Student: Which surface of the target, an EthD family reductase from Sphingomonadaceae, does this 89-residue minibinder cover?

Target: MYLFTFLYPRPQGRAFGYEHHQNVHMPMGLALVKKHLGVQPDFYWVERIGENDPASQEKYAAIVHLCFAKEEDRDRILEMPGVAEAAQLQADYANYTDTPPEIRRSRLVMVNDIAKETARFGAV

Starting binder: GALIDMDDLAGIDPDSDDVEELQDGVEAIQDALNEALEELSEDDPDYDDRDIVITAFIPLANKLVNSNSIRALRMAIKQMLFDIRKFLA

Tutor: It covers a helical stretch of the target from around L78 to A94, a loop through D98 and P100, and a strand carrying I103 and R105. The binder meets this surface with helices 3 and 4. All structures and binding outcomes here are computational estimates, and none has been measured. Each variant is compared with the incumbent, the best design so far.

Student: What does F87G do?

Tutor: The modelled interface deteriorates sharply. The binder's F87, on helix 4, rests against the target's L78 and I103. Glycine leaves no side chain to cover that hydrophobic pair, which may be why no reliable binding arrangement emerges.

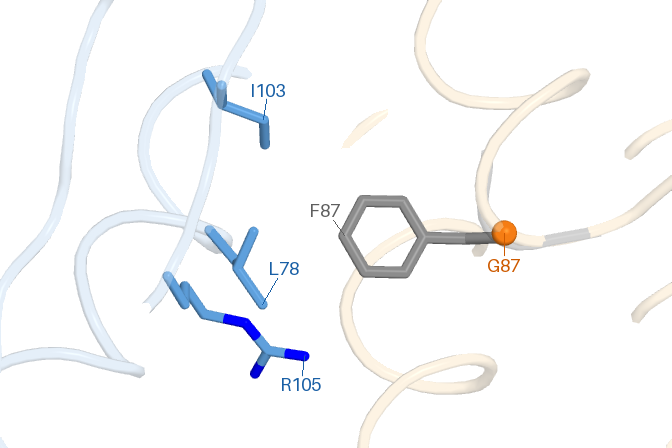
F87G is overlaid on the incumbent's pose, with the old side chain gray, the new residue orange and target L78, I103 and R105 blue. Dashes in these pictures mark polar contacts in a single prediction; the description keeps to bonds found in a majority of the models.

Student: And F87I?

Tutor: Predicted affinity again decreases greatly, and the binder cannot be placed with confidence. Isoleucine is hydrophobic, but shorter and branched near the backbone, so spanning target L78 and I103 may take the reach of a flat ring.

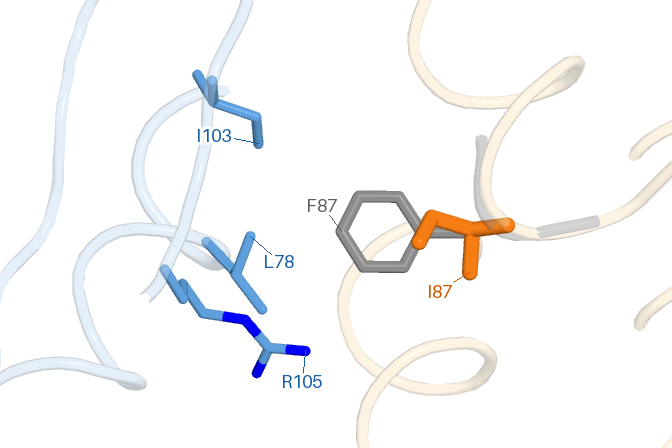
F87I is overlaid on the incumbent's pose beside target L78, I103 and R105.

Student: How does P59N/M75N/F82R fare?

Tutor: There is a large decrease in predicted affinity. In the incumbent, P59 only grazes target G82, M75 nestles against target Y93, D98 and T99, and F82 lies on target E102. The variant has no dependable pose. A short, polar asparagine could fill methionine's niche poorly, but any of the substitutions may be responsible.

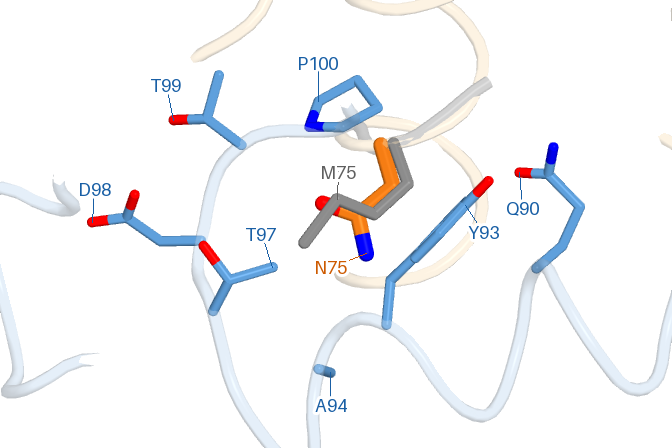
M75N is superimposed on the incumbent's pose among target Y93, D98 and T99.

Student: What about K78Y/Q79H/K86A?

Tutor: The modelled interface deteriorates badly. On the incumbent's helix 4, K78 hydrogen-bonds to the backbone of target D98 and Q79 to target Q90, both touch target P100, and K86 leans on target I103. Two bulky rings and a short alanine may disrupt these contacts, though the new pose is too uncertain to tell.

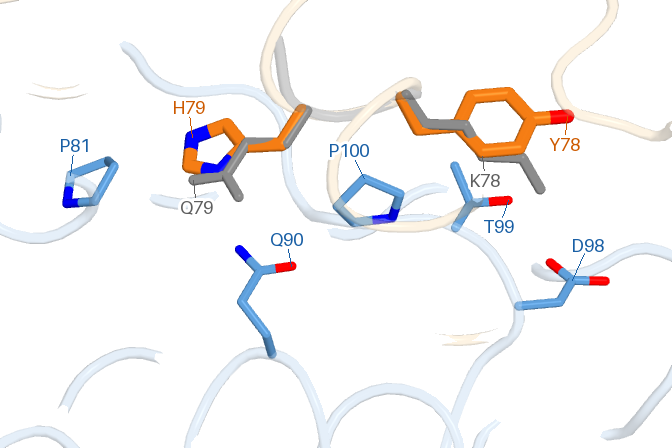
Q79H and K78Y are laid onto the incumbent's pose near target Q90, D98 and P100.

Student: What happens with I52L?

Tutor: Predicted affinity decreases steeply. Both isoleucine and leucine at this helix 3 position contact target L78 and E79, so the contacts don't explain the loss. The position of the side-chain branch may matter to the fit.

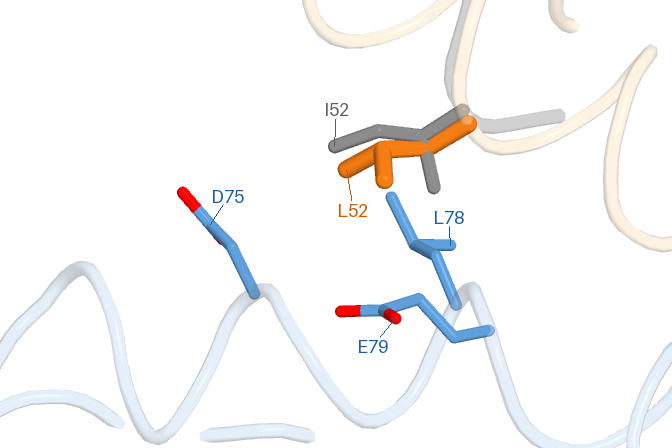
I52L is shown beside target D75, L78 and E79.

Student: And with D49A/Q79D?

Tutor: The modelled interface deteriorates greatly, leaving no trustworthy pose. Alanine cannot keep the salt bridge from binder D49 to target R105. Aspartate is shorter than binder Q79 and charged, so it may lose the hydrogen bond to target Q90. This variant cannot separate the two effects.

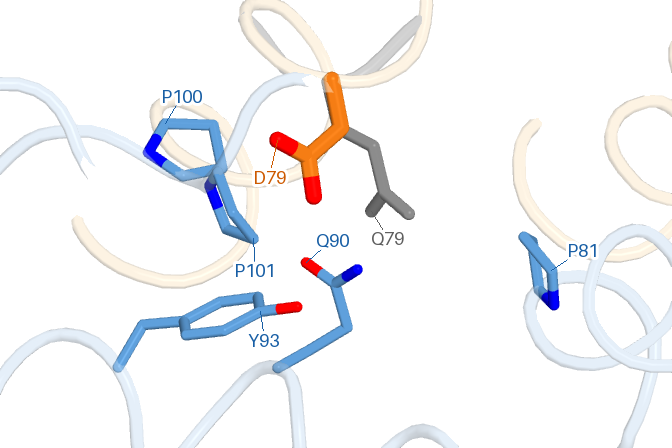
Q79D is overlaid on the incumbent's pose near target P81, Q90 and P100.

Student: What does D49N do by itself?

Tutor: It causes a large decrease in predicted affinity, with the binder's placement unresolved. Asparagine keeps roughly the shape of the binder's aspartate but drops its charge. I infer that attraction to target R105 outweighs any repulsion from nearby target D75.

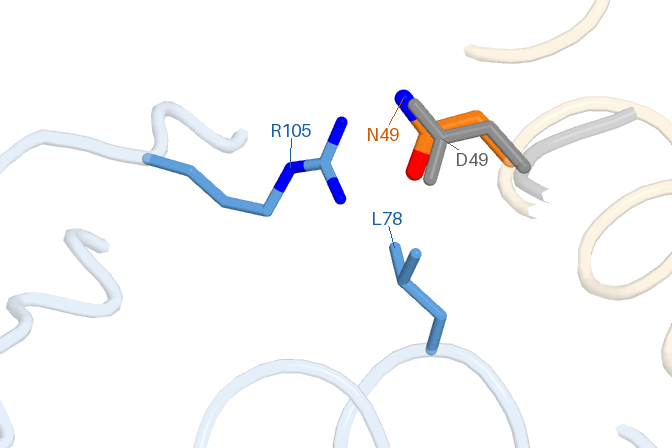
D49N is superimposed on the incumbent's pose beside target L78 and R105.

Student: How about K63Y/F82L/F87V?

Tutor: Here too the modelled interface deteriorates severely, and no convincing pose appears. In the incumbent, K63 just brushes target A84 and A87, while F82 meets target E102. Valine in place of the ring over target L78 and I103 resembles F87I, making it a plausible but unproven cause.

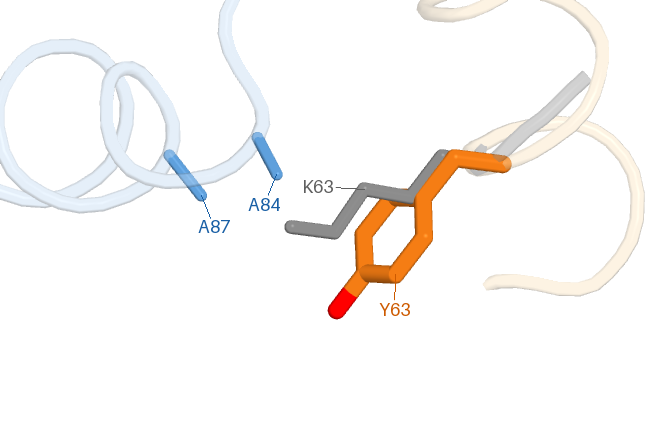
K63Y is laid onto the incumbent's pose next to target A84 and A87.

Student: What comes of F82Q?

Tutor: The modelled interface improves, and this variant becomes the incumbent. Glutamine keeps phenylalanine's contact with target E102 and adds a hydrogen bond to the backbone of target P101. An amide probably suits this spot because the target offers backbone polar groups where its loop becomes a strand.

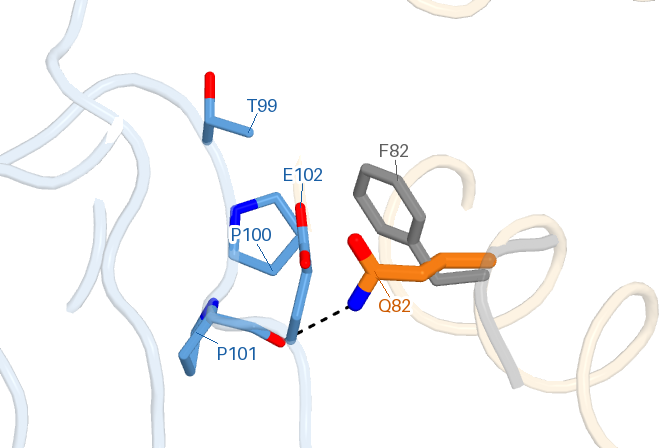
F82Q is shown with target P100, P101 and E102.

Student: What about A56R/A76K?

Tutor: Predicted affinity decreases sharply. Binder A56 sits against target E79 and P81, close enough for a backbone-to-backbone hydrogen bond with target G82, whereas binder A76 has no consistent contact. Arginine may be too large for such a close approach, but without a reliable pose or separate substitutions that remains a guess.

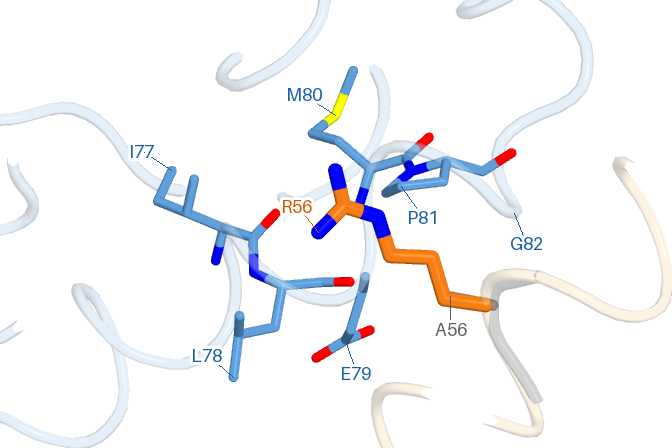
A56R is overlaid on the incumbent's pose near target E79, P81 and G82.

Student: And D51Y/A56S/D83Y?

Tutor: Predicted affinity increases, so all three substitutions join F82Q in the incumbent. Binder Y83 settles against target I103, which aspartate hardly reached. The small S56 retains the contact with target P81 and the backbone bond to target G82, and binder position 51 has no lasting contact before or after. Elsewhere, binder M75 gains target A94, while binder Q82 trades its bond to the target's backbone at P101 for one at P100. Covering an isoleucine with an aromatic ring is an appealing explanation, but no variant isolates it.

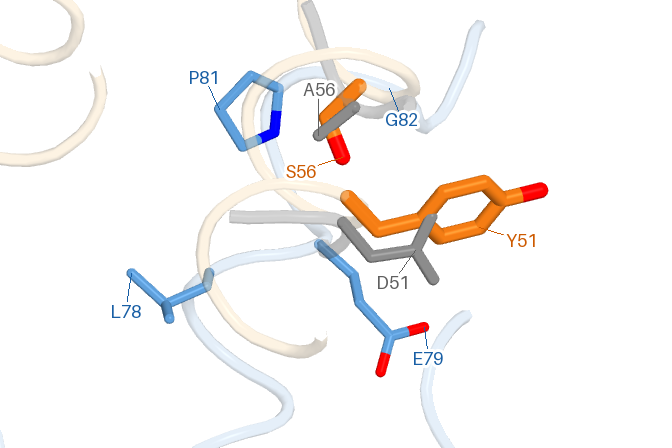
A56S and D51Y are shown with target L78, E79, P81 and G82.

Student: How does M75L/Q82I/F87W compare?

Tutor: Predicted affinity is essentially unchanged, and the incumbent stays. The binder adopts a different pose. Its L75 keeps target Y93, D98 and T99 but exchanges A94 for P100. Its I82 loses glutamine's hydrogen bond, and W87 lies on target A84 instead of L78 and I103. Because the pose shifts, these substitutions need not be harmless in the original arrangement.

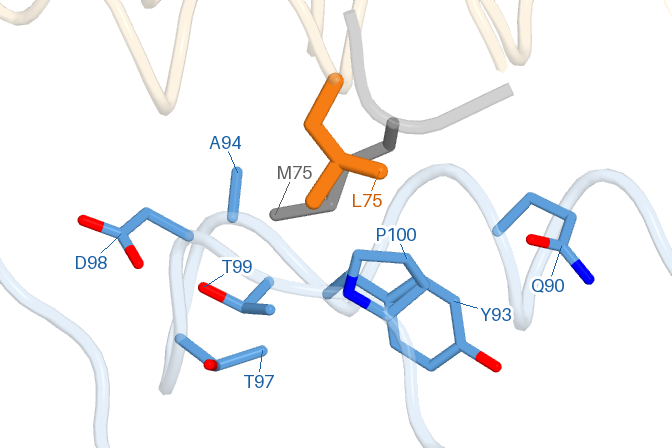
M75L is shown among target Y93, A94, D98, T99 and P100.

Student: What does A76S/Q79I give?

Tutor: The modelled interface deteriorates. Locally there are gains: binder S76 hydrogen-bonds to target Q90, which alanine only skimmed, and I79 adds target P81 and Q90 to glutamine's contact with P100. Other helix 4 residues gain contacts too. However, binder S56 loses its backbone bond to target G82, binder I52 leaves target E79, and binder R71 no longer rests on target A94. Gains in one place may come at the cost of seating helix 3.

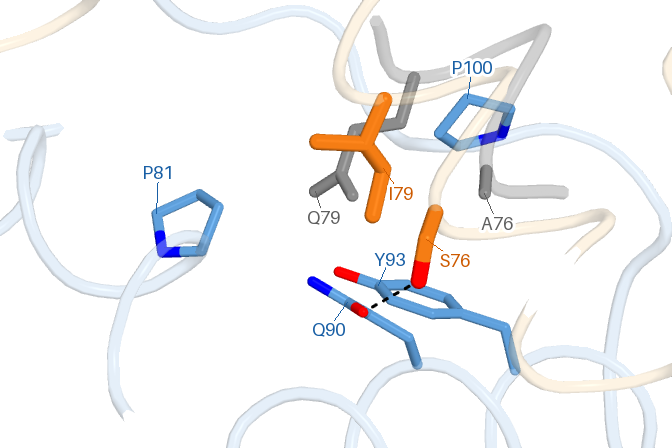
Q79I and A76S appear beside target P81, Q90 and P100.

Student: And F57I?

Tutor: The modelled interface holds about level, so the substitution is not kept. Isoleucine touches target P81 as phenylalanine does, and binder Y83 now reaches that proline too. This contact apparently doesn't require an aromatic ring.

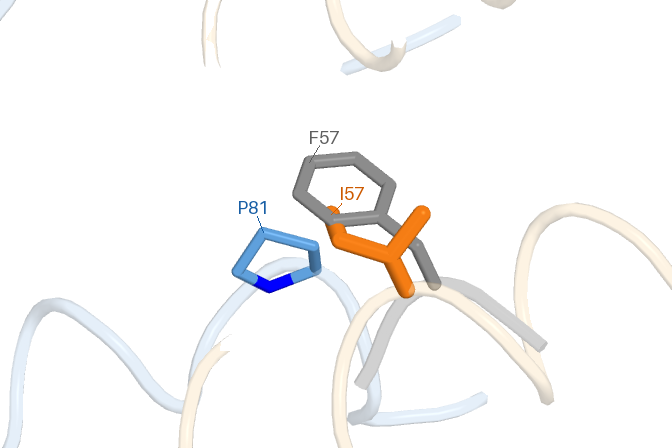
F57I is shown against target P81.

Student: What happens with D49N/S56N/F87L?

Tutor: Predicted affinity decreases greatly, and the pose is undetermined. The variant removes the charge that pairs with target R105, enlarges the residue beside target P81 and G82, and takes the ring off target L78 and I103. D49N is damaging alone in the starting design, but all three could contribute.

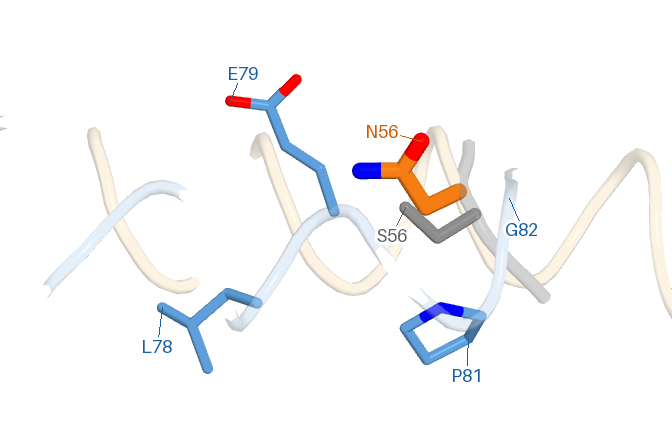
S56N is shown near target L78, E79, P81 and G82.

Student: How about R71L/Q82E/F87T?

Tutor: That brings a decrease in predicted affinity. Binder L71 loses arginine's hydrogen bonds to target N95 and the A94 backbone. Binder T87 gives up target L78 and I103 and merely grazes R105. Binder E82 lies along target E102 and I103, bonding to the backbone of I103 instead of P100. The binder's D49 and Y83 pick up target L78, perhaps compensating in part, but D49 also nears the like-charged target D75. The backbone bond from binder S56 to target G82 disappears, as does the contact of binder M75 with target A94.

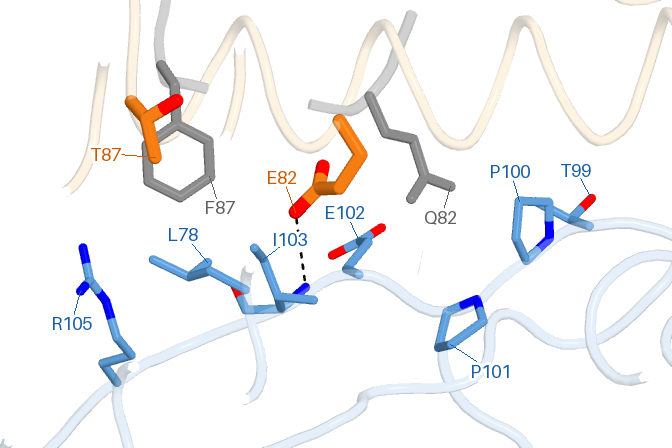
Q82E and F87T appear with target L78, E102, I103 and R105.

Student: What does I52T/F57H do?

Tutor: The modelled interface improves, making this the incumbent. Binder T52 still contacts target L78 and E79, and H57 still meets target P81. Binder S56 gains a hydrogen bond to the backbone of target L78, while binder R71 loses its bond to target N95. Threonine, unlike leucine, keeps isoleucine's branch near the backbone, and its smaller size might let helix 3 settle better. Its share cannot be separated from histidine's.

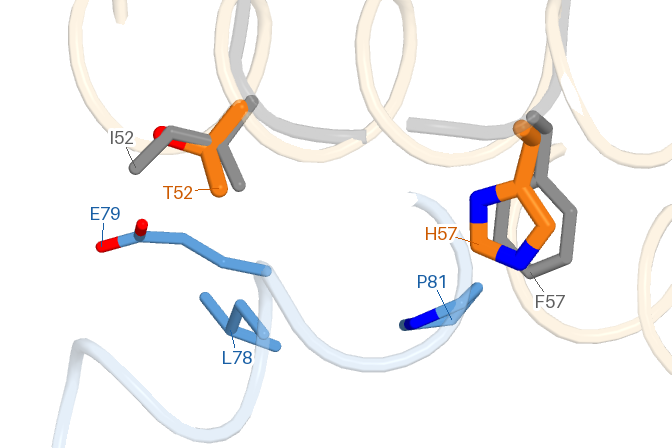
I52T and F57H are shown beside target L78, E79 and P81.

Student: Which design comes out best overall?

Tutor: This incumbent, which carries D51Y/I52T/A56S/F57H/F82Q/D83Y. Its interface is confidently modelled, and its predicted affinity is far above that of the starting binder.

Final binder: GALIDMDDLAGIDPDSDDVEELQDGVEAIQDALNEALEELSEDDPDYDDRYTVITSHIPLANKLVNSNSIRALRMAIKQMLQYIRKFLA

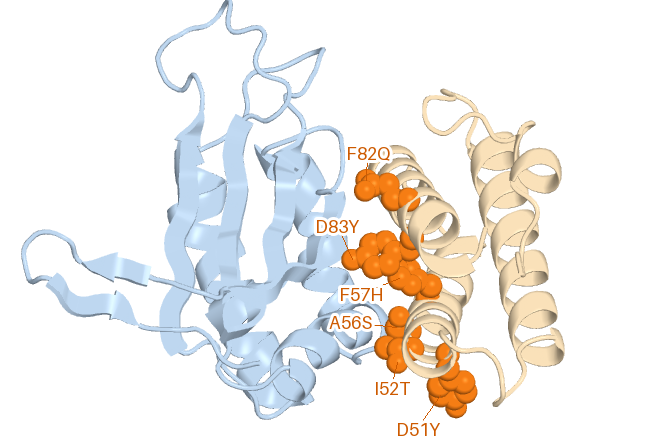
The whole final complex shows the target in pale blue, the binder in pale orange and the side chains that differ from the start as orange spheres.

Student: So what does this target want from a binder?

Tutor: On binder helix 3, the predictions favor a negative charge at 49 to pair with target R105, and a beta-branched residue at 52 against target L78 and E79. They favor a small residue at 56, where the backbone bonds to target G82 and serine can add a hydrogen bond. Binder position 57, over target P81, is more permissive.

On binder helix 4, they favor phenylalanine at 87 across target L78 and I103, and glutamine at 82 to bond with the target's backbone. The best design also sets Y83 against target I103, tucks M75 beside target Y93, and bonds R71 and K78 to the target's backbone, though these positions change only in combinations.

The clearest things to avoid in the binder are neutralizing D49, putting leucine at 52 and shrinking F87. With less certainty, the predictions also disfavor bulk at 56, a short polar residue at 75, and new contacts gained at the expense of the backbone bond to target G82.